Client: Which surface of the target, a zinc ribbon domain-containing protein, does this 72-residue minibinder cover?

Target sequence: MNKYEEAFNVIETILHLMCGEEREDNYKPSHDEMVNSMEDFKELVERSTPQKLLYNGEYVSFCNCPNCKKVVPIHGNYCPRCSQALDWRVEND

Starting binder: QEVSKAEVRAEIAAIAAEFGNPGAMKDVGEELLYVLEMLGKVSSGERRRYERRGKALSVLMVALMKAAKAQQ

Backbone model:
Amino acid sequence: MNKYEEAFNVIETILHLMCGEEREDNYKPSHDEMVNSMEDFKELVERSTPQKLLYNGEYVSFCNCPNCKKVVPIHGNYCPRCSQALDWRVEND
Amino acid sequence: QEVSKAEVRAEIAAIAAEFGNPGAMKDVGEELLYVLEMLGKVSSGERRRYERRGKALSVLMVALMKAAKAQQ
Repeated sequence: MNKYEEAFNVIETILHLMCGEEREDNYKPSHDEMVNSMEDFKELVERSTPQKLLYNGEYVSFCNCPNCKKVVPIHGNYCPRCSQALDWRVEND
Repeated sequence: QEVSKAEVRAEIAAIAAEFGNPGAMKDVGEELLYVLEMLGKVSSGERRRYERRGKALSVLMVALMKAAKAQQ
């Protein structure tokens, strides 16, 4: 299970507990689990939002993923390293 | 007052109409985070509305994450 699935499982548990429902196994996330899971879930949400590329300041032909900062292939819809959705479009494109 | 399964199903239909079927992991995820924030703030009079919506969003997020995983 990847970290985003694990984070969502904690989020779902928190939601159920706030709704007055307990799990049969009595699992209650620790404070650290809650904080880490909220951060990871926010990352998932942000990564699914297309973001504009970072240009290398000295070389316009090089673009970097806004999430992982690595150089990305031109015309990719997703970063091949971290899966960040990419927005190559310009306003008059 | 506890949230029924019928109320959750109705809320899922309302959210699907609001966000559209394919839109959805960003929209559903952002809304779920907002609902969790509001459940920590709202008075008991409004609480059931956010409980219903949160449960519906959780069901939708499970479906969306399964669909995304199947496409990897």

Consultant: A largely helical face, where the target's Phe8, Leu15, Met18, Met38, Phe41, Leu44 and Val45 form a hydrophobic patch bordered by acidic Glu5, Glu12 and Glu21. The binder's second and third helices lie across it. Every structure and outcome here is a computed prediction, not a laboratory measurement.

Client: Taking the start as the working design, how does G29D+K55E compare?

Consultant: It is a large predicted loss, with no reliable binding arrangement. In helix 2, binder Gly29 sits close to target Phe41 and Val45, an unwelcoming place for a charge. In helix 3, Lys55 rests on target Cys19 and forms a salt bridge with Glu21, which glutamate would probably repel. Either substitution could be responsible.

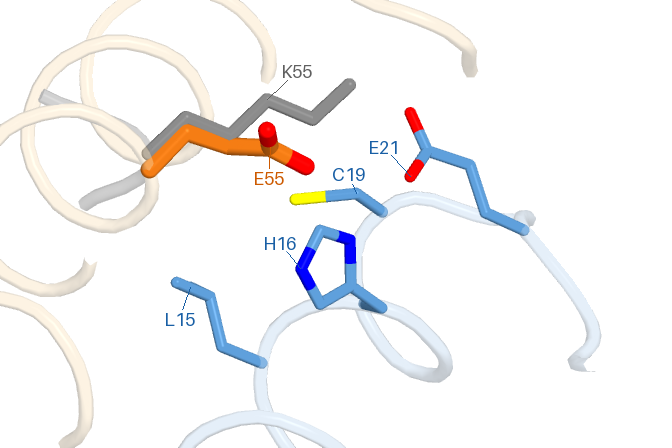
K55E overlaid on the working design's pose near target Leu15, His16, Cys19 and Glu21, with the old side chain gray, the new one orange and target residues blue. Dashes in these pictures mark polar contacts in a single prediction; the text counts only contacts that most of the models share.

Client: What about M25L+G54L?

Consultant: That pair is predicted to be severely damaging. Binder Met25, in helix 2, lies against target Leu44, while Gly54, in helix 3, grazes target Leu15. Branched leucine may fit poorly at the first site or crowd the second, but the variant cannot be placed confidently enough to tell.

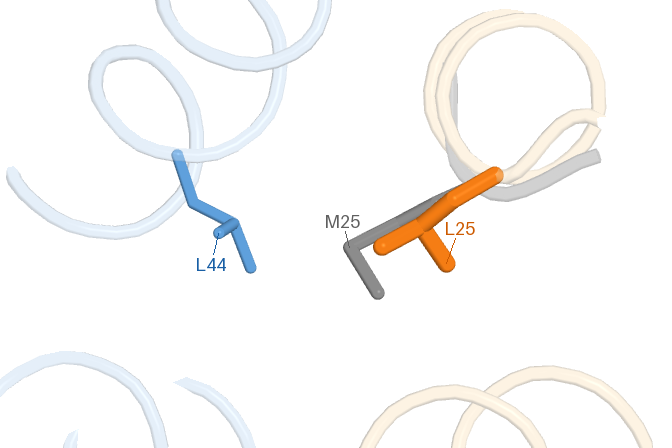
M25L overlaid on the working design's pose beside target Leu44.

Client: And G29V+L32Y, both in helix 2?

Consultant: They are expected to reduce affinity sharply, leaving no dependable pose. Binder Leu32 lightly touches target Phe8, Ile11, Leu15 and Phe41, and Gly29 also faces that Phe41. Both substitutions add bulk, which may hold the helix away from the patch.

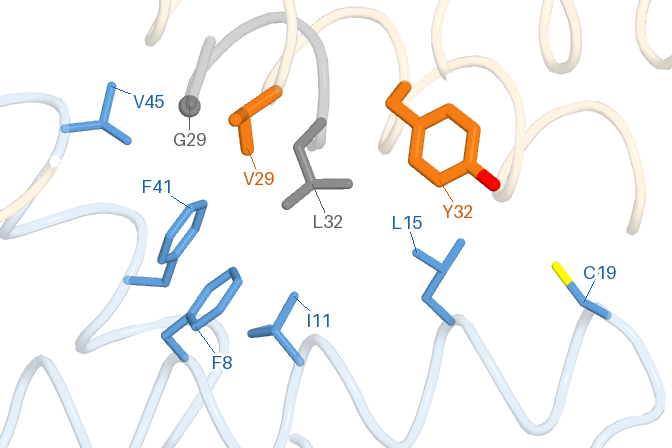
L32Y and G29V overlaid on the working design's pose, with target Phe8, Ile11, Leu15, Phe41 and Val45.

Client: What does G29M do alone?

Consultant: It is expected to hurt badly. Glycine's close approach to target Phe41 and Val45 gives way to an uncertain pose. Since even a flexible, nonpolar side chain fares poorly, the likely problem at binder position 29 is lack of room.

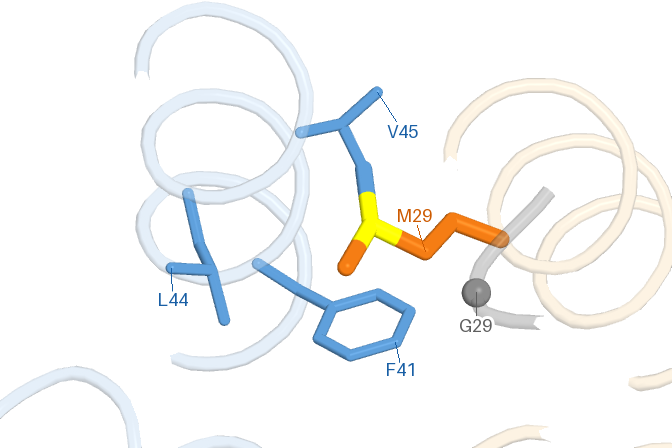
G29M with target Phe41, Leu44 and Val45.

Client: How does E2L+M25T fare?

Consultant: It gives a predicted gain and becomes the working design. Binder Glu2, in the opening loop, has no stable partner, whereas Leu2 settles against target Gly20 and Glu21. Adding packing while removing an acid near that glutamate plausibly helps. Meanwhile, Thr25 touches target Ser48 instead of Leu44. This variant cannot separate the two effects.

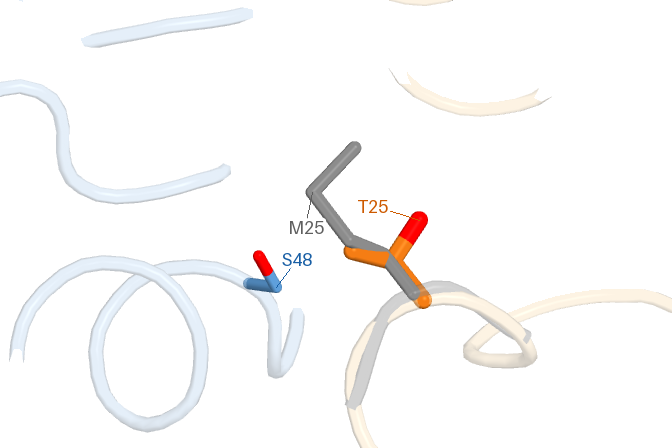
M25T beside target Ser48, with the old binder overlaid on the new pose.

Client: What happens with L36M in helix 2?

Consultant: Predicted affinity falls steeply. Binder Leu36 packs against target Leu15, and with methionine no convincing complex forms in the model. Both are hydrophobic, so leucine's branched shape seems to matter.

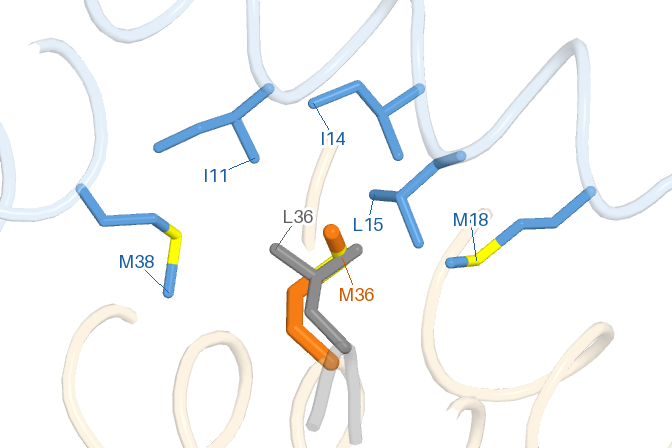
L36M among target Ile11, Ile14, Leu15, Met18 and Met38.

Client: And K55I+S58V in helix 3?

Consultant: A large predicted loss follows, with the binder's placement unresolved. Isoleucine cannot keep Lys55's salt bridge to target Glu21. Valine removes a hydroxyl and adds bulk where binder Ser58 skims target Phe8, Glu12, Leu15 and His16. Either change might explain it.

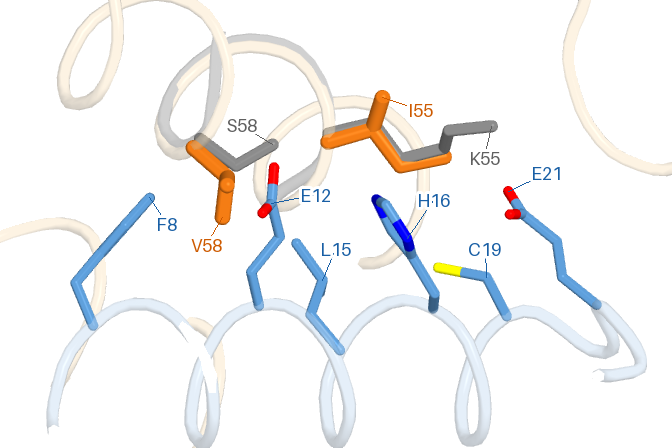
K55I and S58V overlaid on the working design's pose, with target Phe8, Glu12, Leu15, His16, Cys19 and Glu21.

Client: What is the outlook for L39F?

Consultant: It is predicted to be highly damaging. Binder Leu39, in helix 2, leans on target Met18, while the variant has no trustworthy pose. A rigid aromatic ring may be too large for that spot.

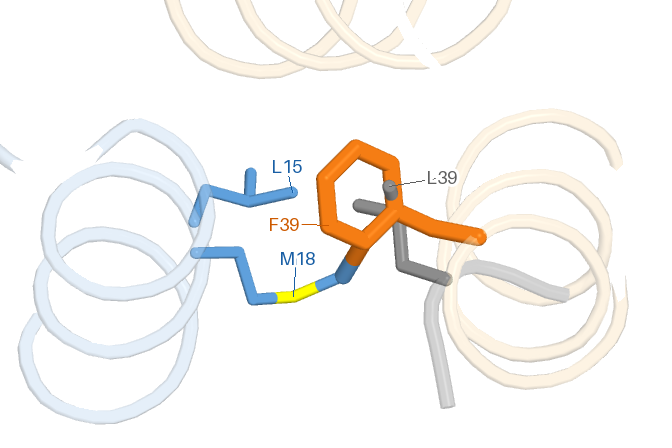
L39F with target Leu15 and Met18.

Client: How about A68Q, late in helix 3?

Consultant: It is predicted to be advantageous and joins the working design. Alanine hardly reaches Tyr78 in a target loop, but the longer glutamine packs against it, and binder Gln71 now does too. The tyrosine appears to offer a platform that extends the interface.

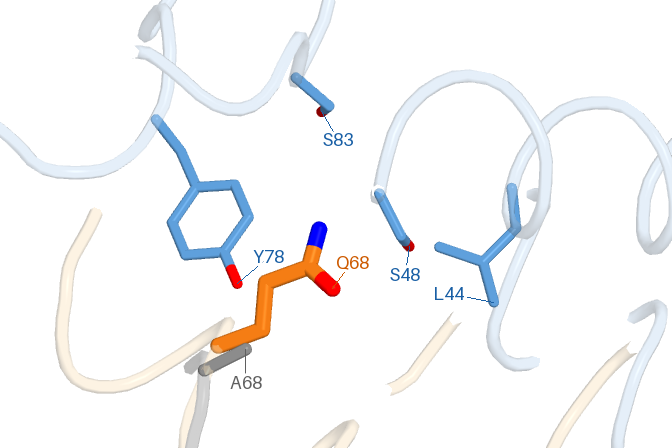
A68Q with target Leu44, Ser48, Tyr78 and Ser83.

Client: What does L36R do?

Consultant: It is expected to reduce affinity greatly, and no credible pose remains. Leucine's contact with target Leu15 is nonpolar, so arginine probably brings both excess length and a charge that is costly to bury.

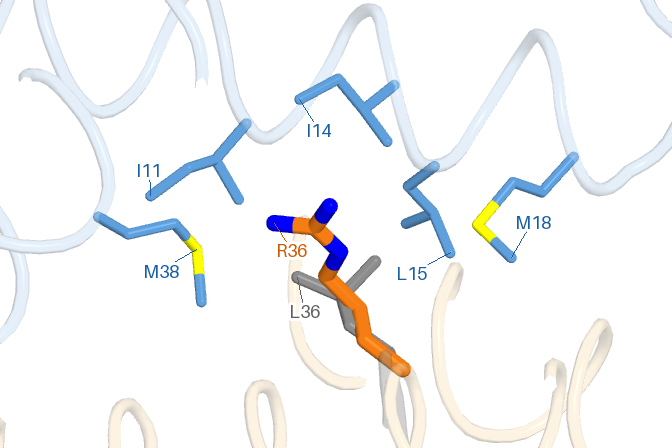
L36R overlaid on the working design's pose among target Ile11, Ile14, Leu15, Met18 and Met38.

Client: And V62R in helix 3?

Consultant: This substitution is expected to enhance affinity and is carried forward. Valine packs only against target Phe8. Arginine keeps that contact, adding a hydrogen bond to target Asn9 and a salt bridge to Glu12. It likely suits the patch's border because its hydrocarbon stem can cover the ring while its charged tip reaches polar neighbors.

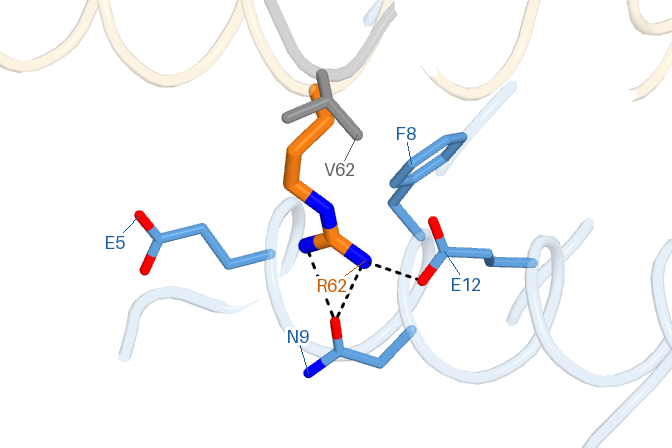
V62R with target Glu5, Phe8, Asn9 and Glu12.

Client: What comes of L36F+R47W?

Consultant: A heavy predicted loss, without a well-defined complex. Phenylalanine may crowd the place where binder Leu36 meets target Leu15. Tryptophan may forfeit the hydrogen bond from Arg47, in helix 3, to the backbone of target Met18. Their shares are unclear.

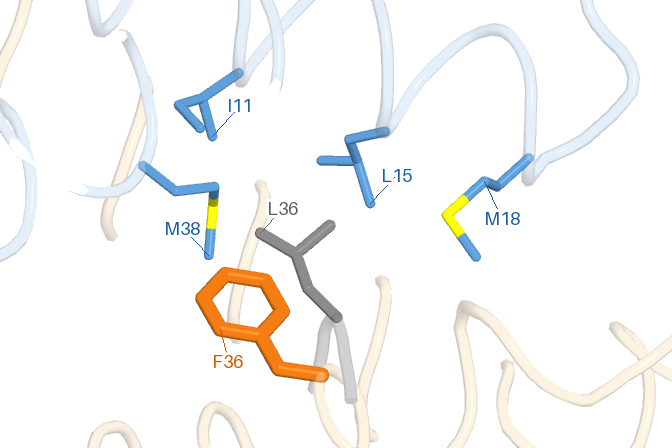
L36F overlaid on the working design's pose, with target Ile11, Leu15, Met18 and Met38.

Client: How does L33M in helix 2 compare?

Consultant: It is predicted to be tolerated, with essentially no change, so the working design keeps leucine. Both side chains contact target Met38, Phe41 and Lys42. Methionine also reaches target Val45, but an extra contact need not bring a gain.

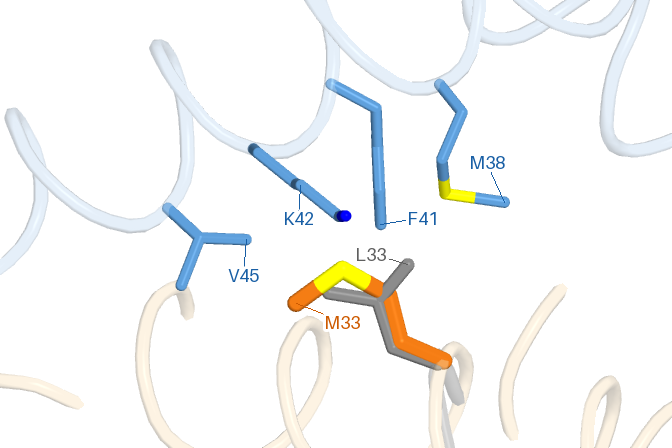
L33M with target Met38, Phe41, Lys42 and Val45.

Client: What about R47Y?

Consultant: It is expected to hurt severely, and the pose becomes unreliable. Binder Arg47 hydrogen-bonds to the backbone of target Met18, and tyrosine probably cannot reproduce the reach and geometry of that flexible donor.

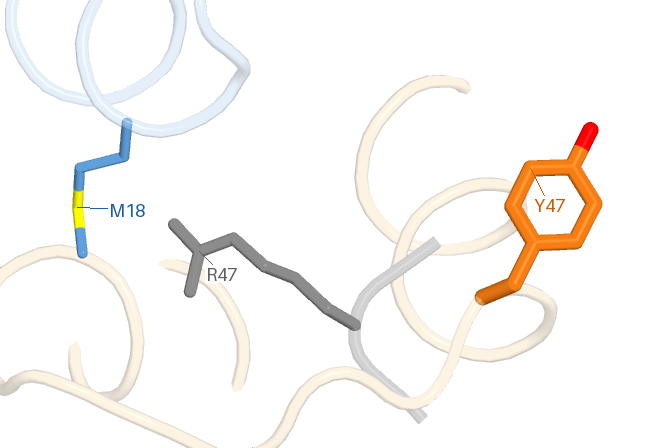
R47Y overlaid on the working design's pose beside target Met18.

Client: And Q1N, at the binder's amino terminus?

Consultant: The prediction is neutral, and the substitution is not kept. Neither amide makes a lasting contact with the target from this loop position.

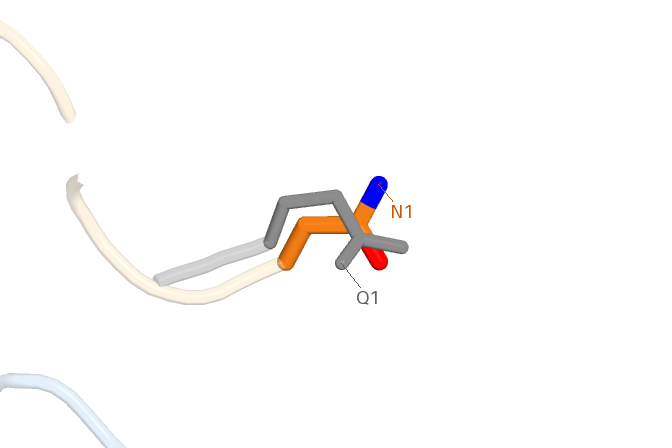
Q1N, with no target residue near enough to draw.

Client: What does T25M+L33M give?

Consultant: A predicted gain, making this variant the working design. Binder Met25 keeps threonine's contact with target Ser48 and regains Leu44, while Met33 again adds target Val45. Binder Lys26 loses its contact with target Thr49. Because L33M alone is neutral, Met25 probably contributes, by itself or together with Met33. That also hints that Leu2 drives the gain in E2L+M25T.

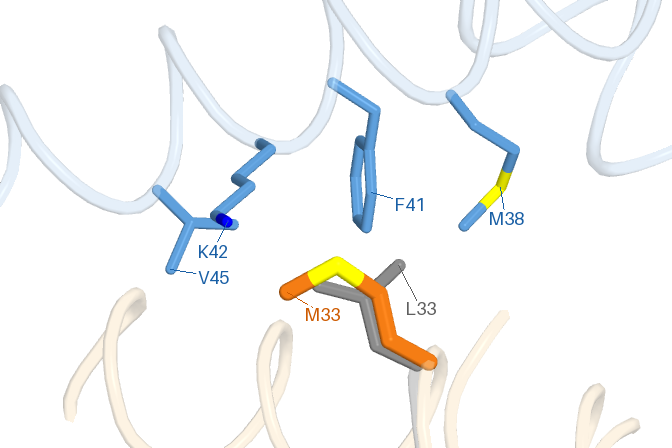
L33M in the paired variant, with target Met38, Phe41, Lys42 and Val45.

Client: How does Q68H fare?

Consultant: It is expected to reduce affinity, so glutamine stays. Both side chains rest against target Tyr78, and the contacts do not explain the difference.

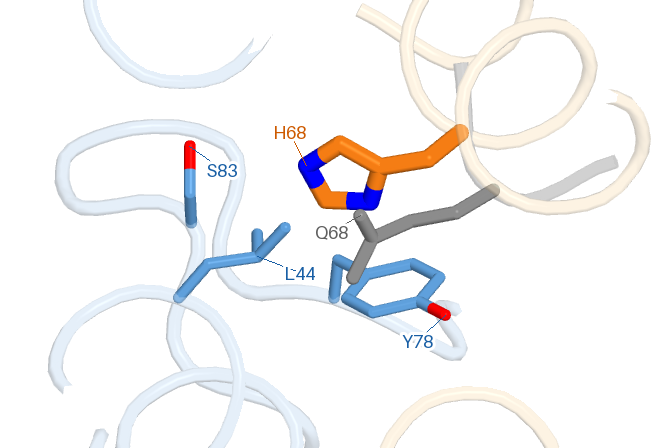
Q68H with target Leu44, Tyr78 and Ser83.

Client: Which design ranks best overall?

Consultant: The one carrying E2L+L33M+V62R+A68Q, with position 25 back at methionine. It shows a large predicted gain over the start and a confidently modelled interface.

Its sequence: QLVSKAEVRAEIAAIAAEFGNPGAMKDVGEELMYVLEMLGKVSSGERRRYERRGKALSVLMRALMKAQKAQQ

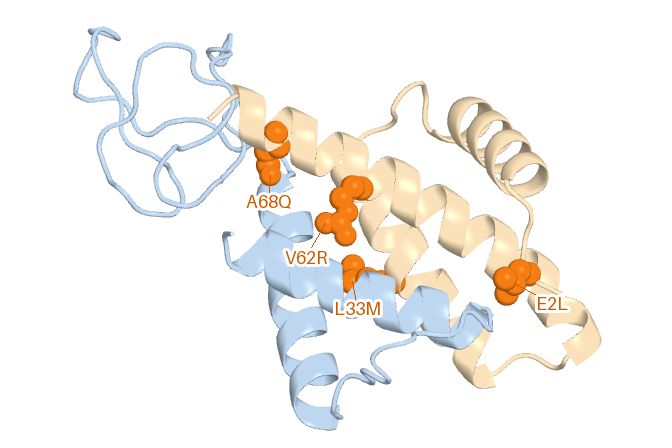
The whole final complex, with the target pale blue, the binder pale orange and side chains that differ from the start as orange spheres.

Client: So what does this target want from a binder?

Consultant: The predictions favor a closely fitted hydrophobic center. On helix 2, that means Met25 against target Leu44 and Ser48, leucine or methionine at 33 against target Met38 and Phe41, Leu36 on target Leu15, and Leu39 on target Met18, with glycine leaving room at 29. Binder Leu32, Met61 and Met65 cover target Phe8, though none is varied alone.

Around that center, they favor long side chains with polar tips: Arg47 for the backbone of target Met18, Lys55 for target Glu21, Arg62 for target Asn9 and Glu12, and Gln68 for target Tyr78. The unvaried Lys69 pairs with target Glu5, and nonpolar Leu2 adds packing on the target loop at Gly20 and Glu21.

They argue against a larger residue at binder position 29, methionine or arginine at 36, aromatic rings at 39 or 47, and histidine at 68. Replacing Lys55 or enlarging Leu32, Gly54 or Ser58 also looks risky, although that evidence comes only from paired substitutions.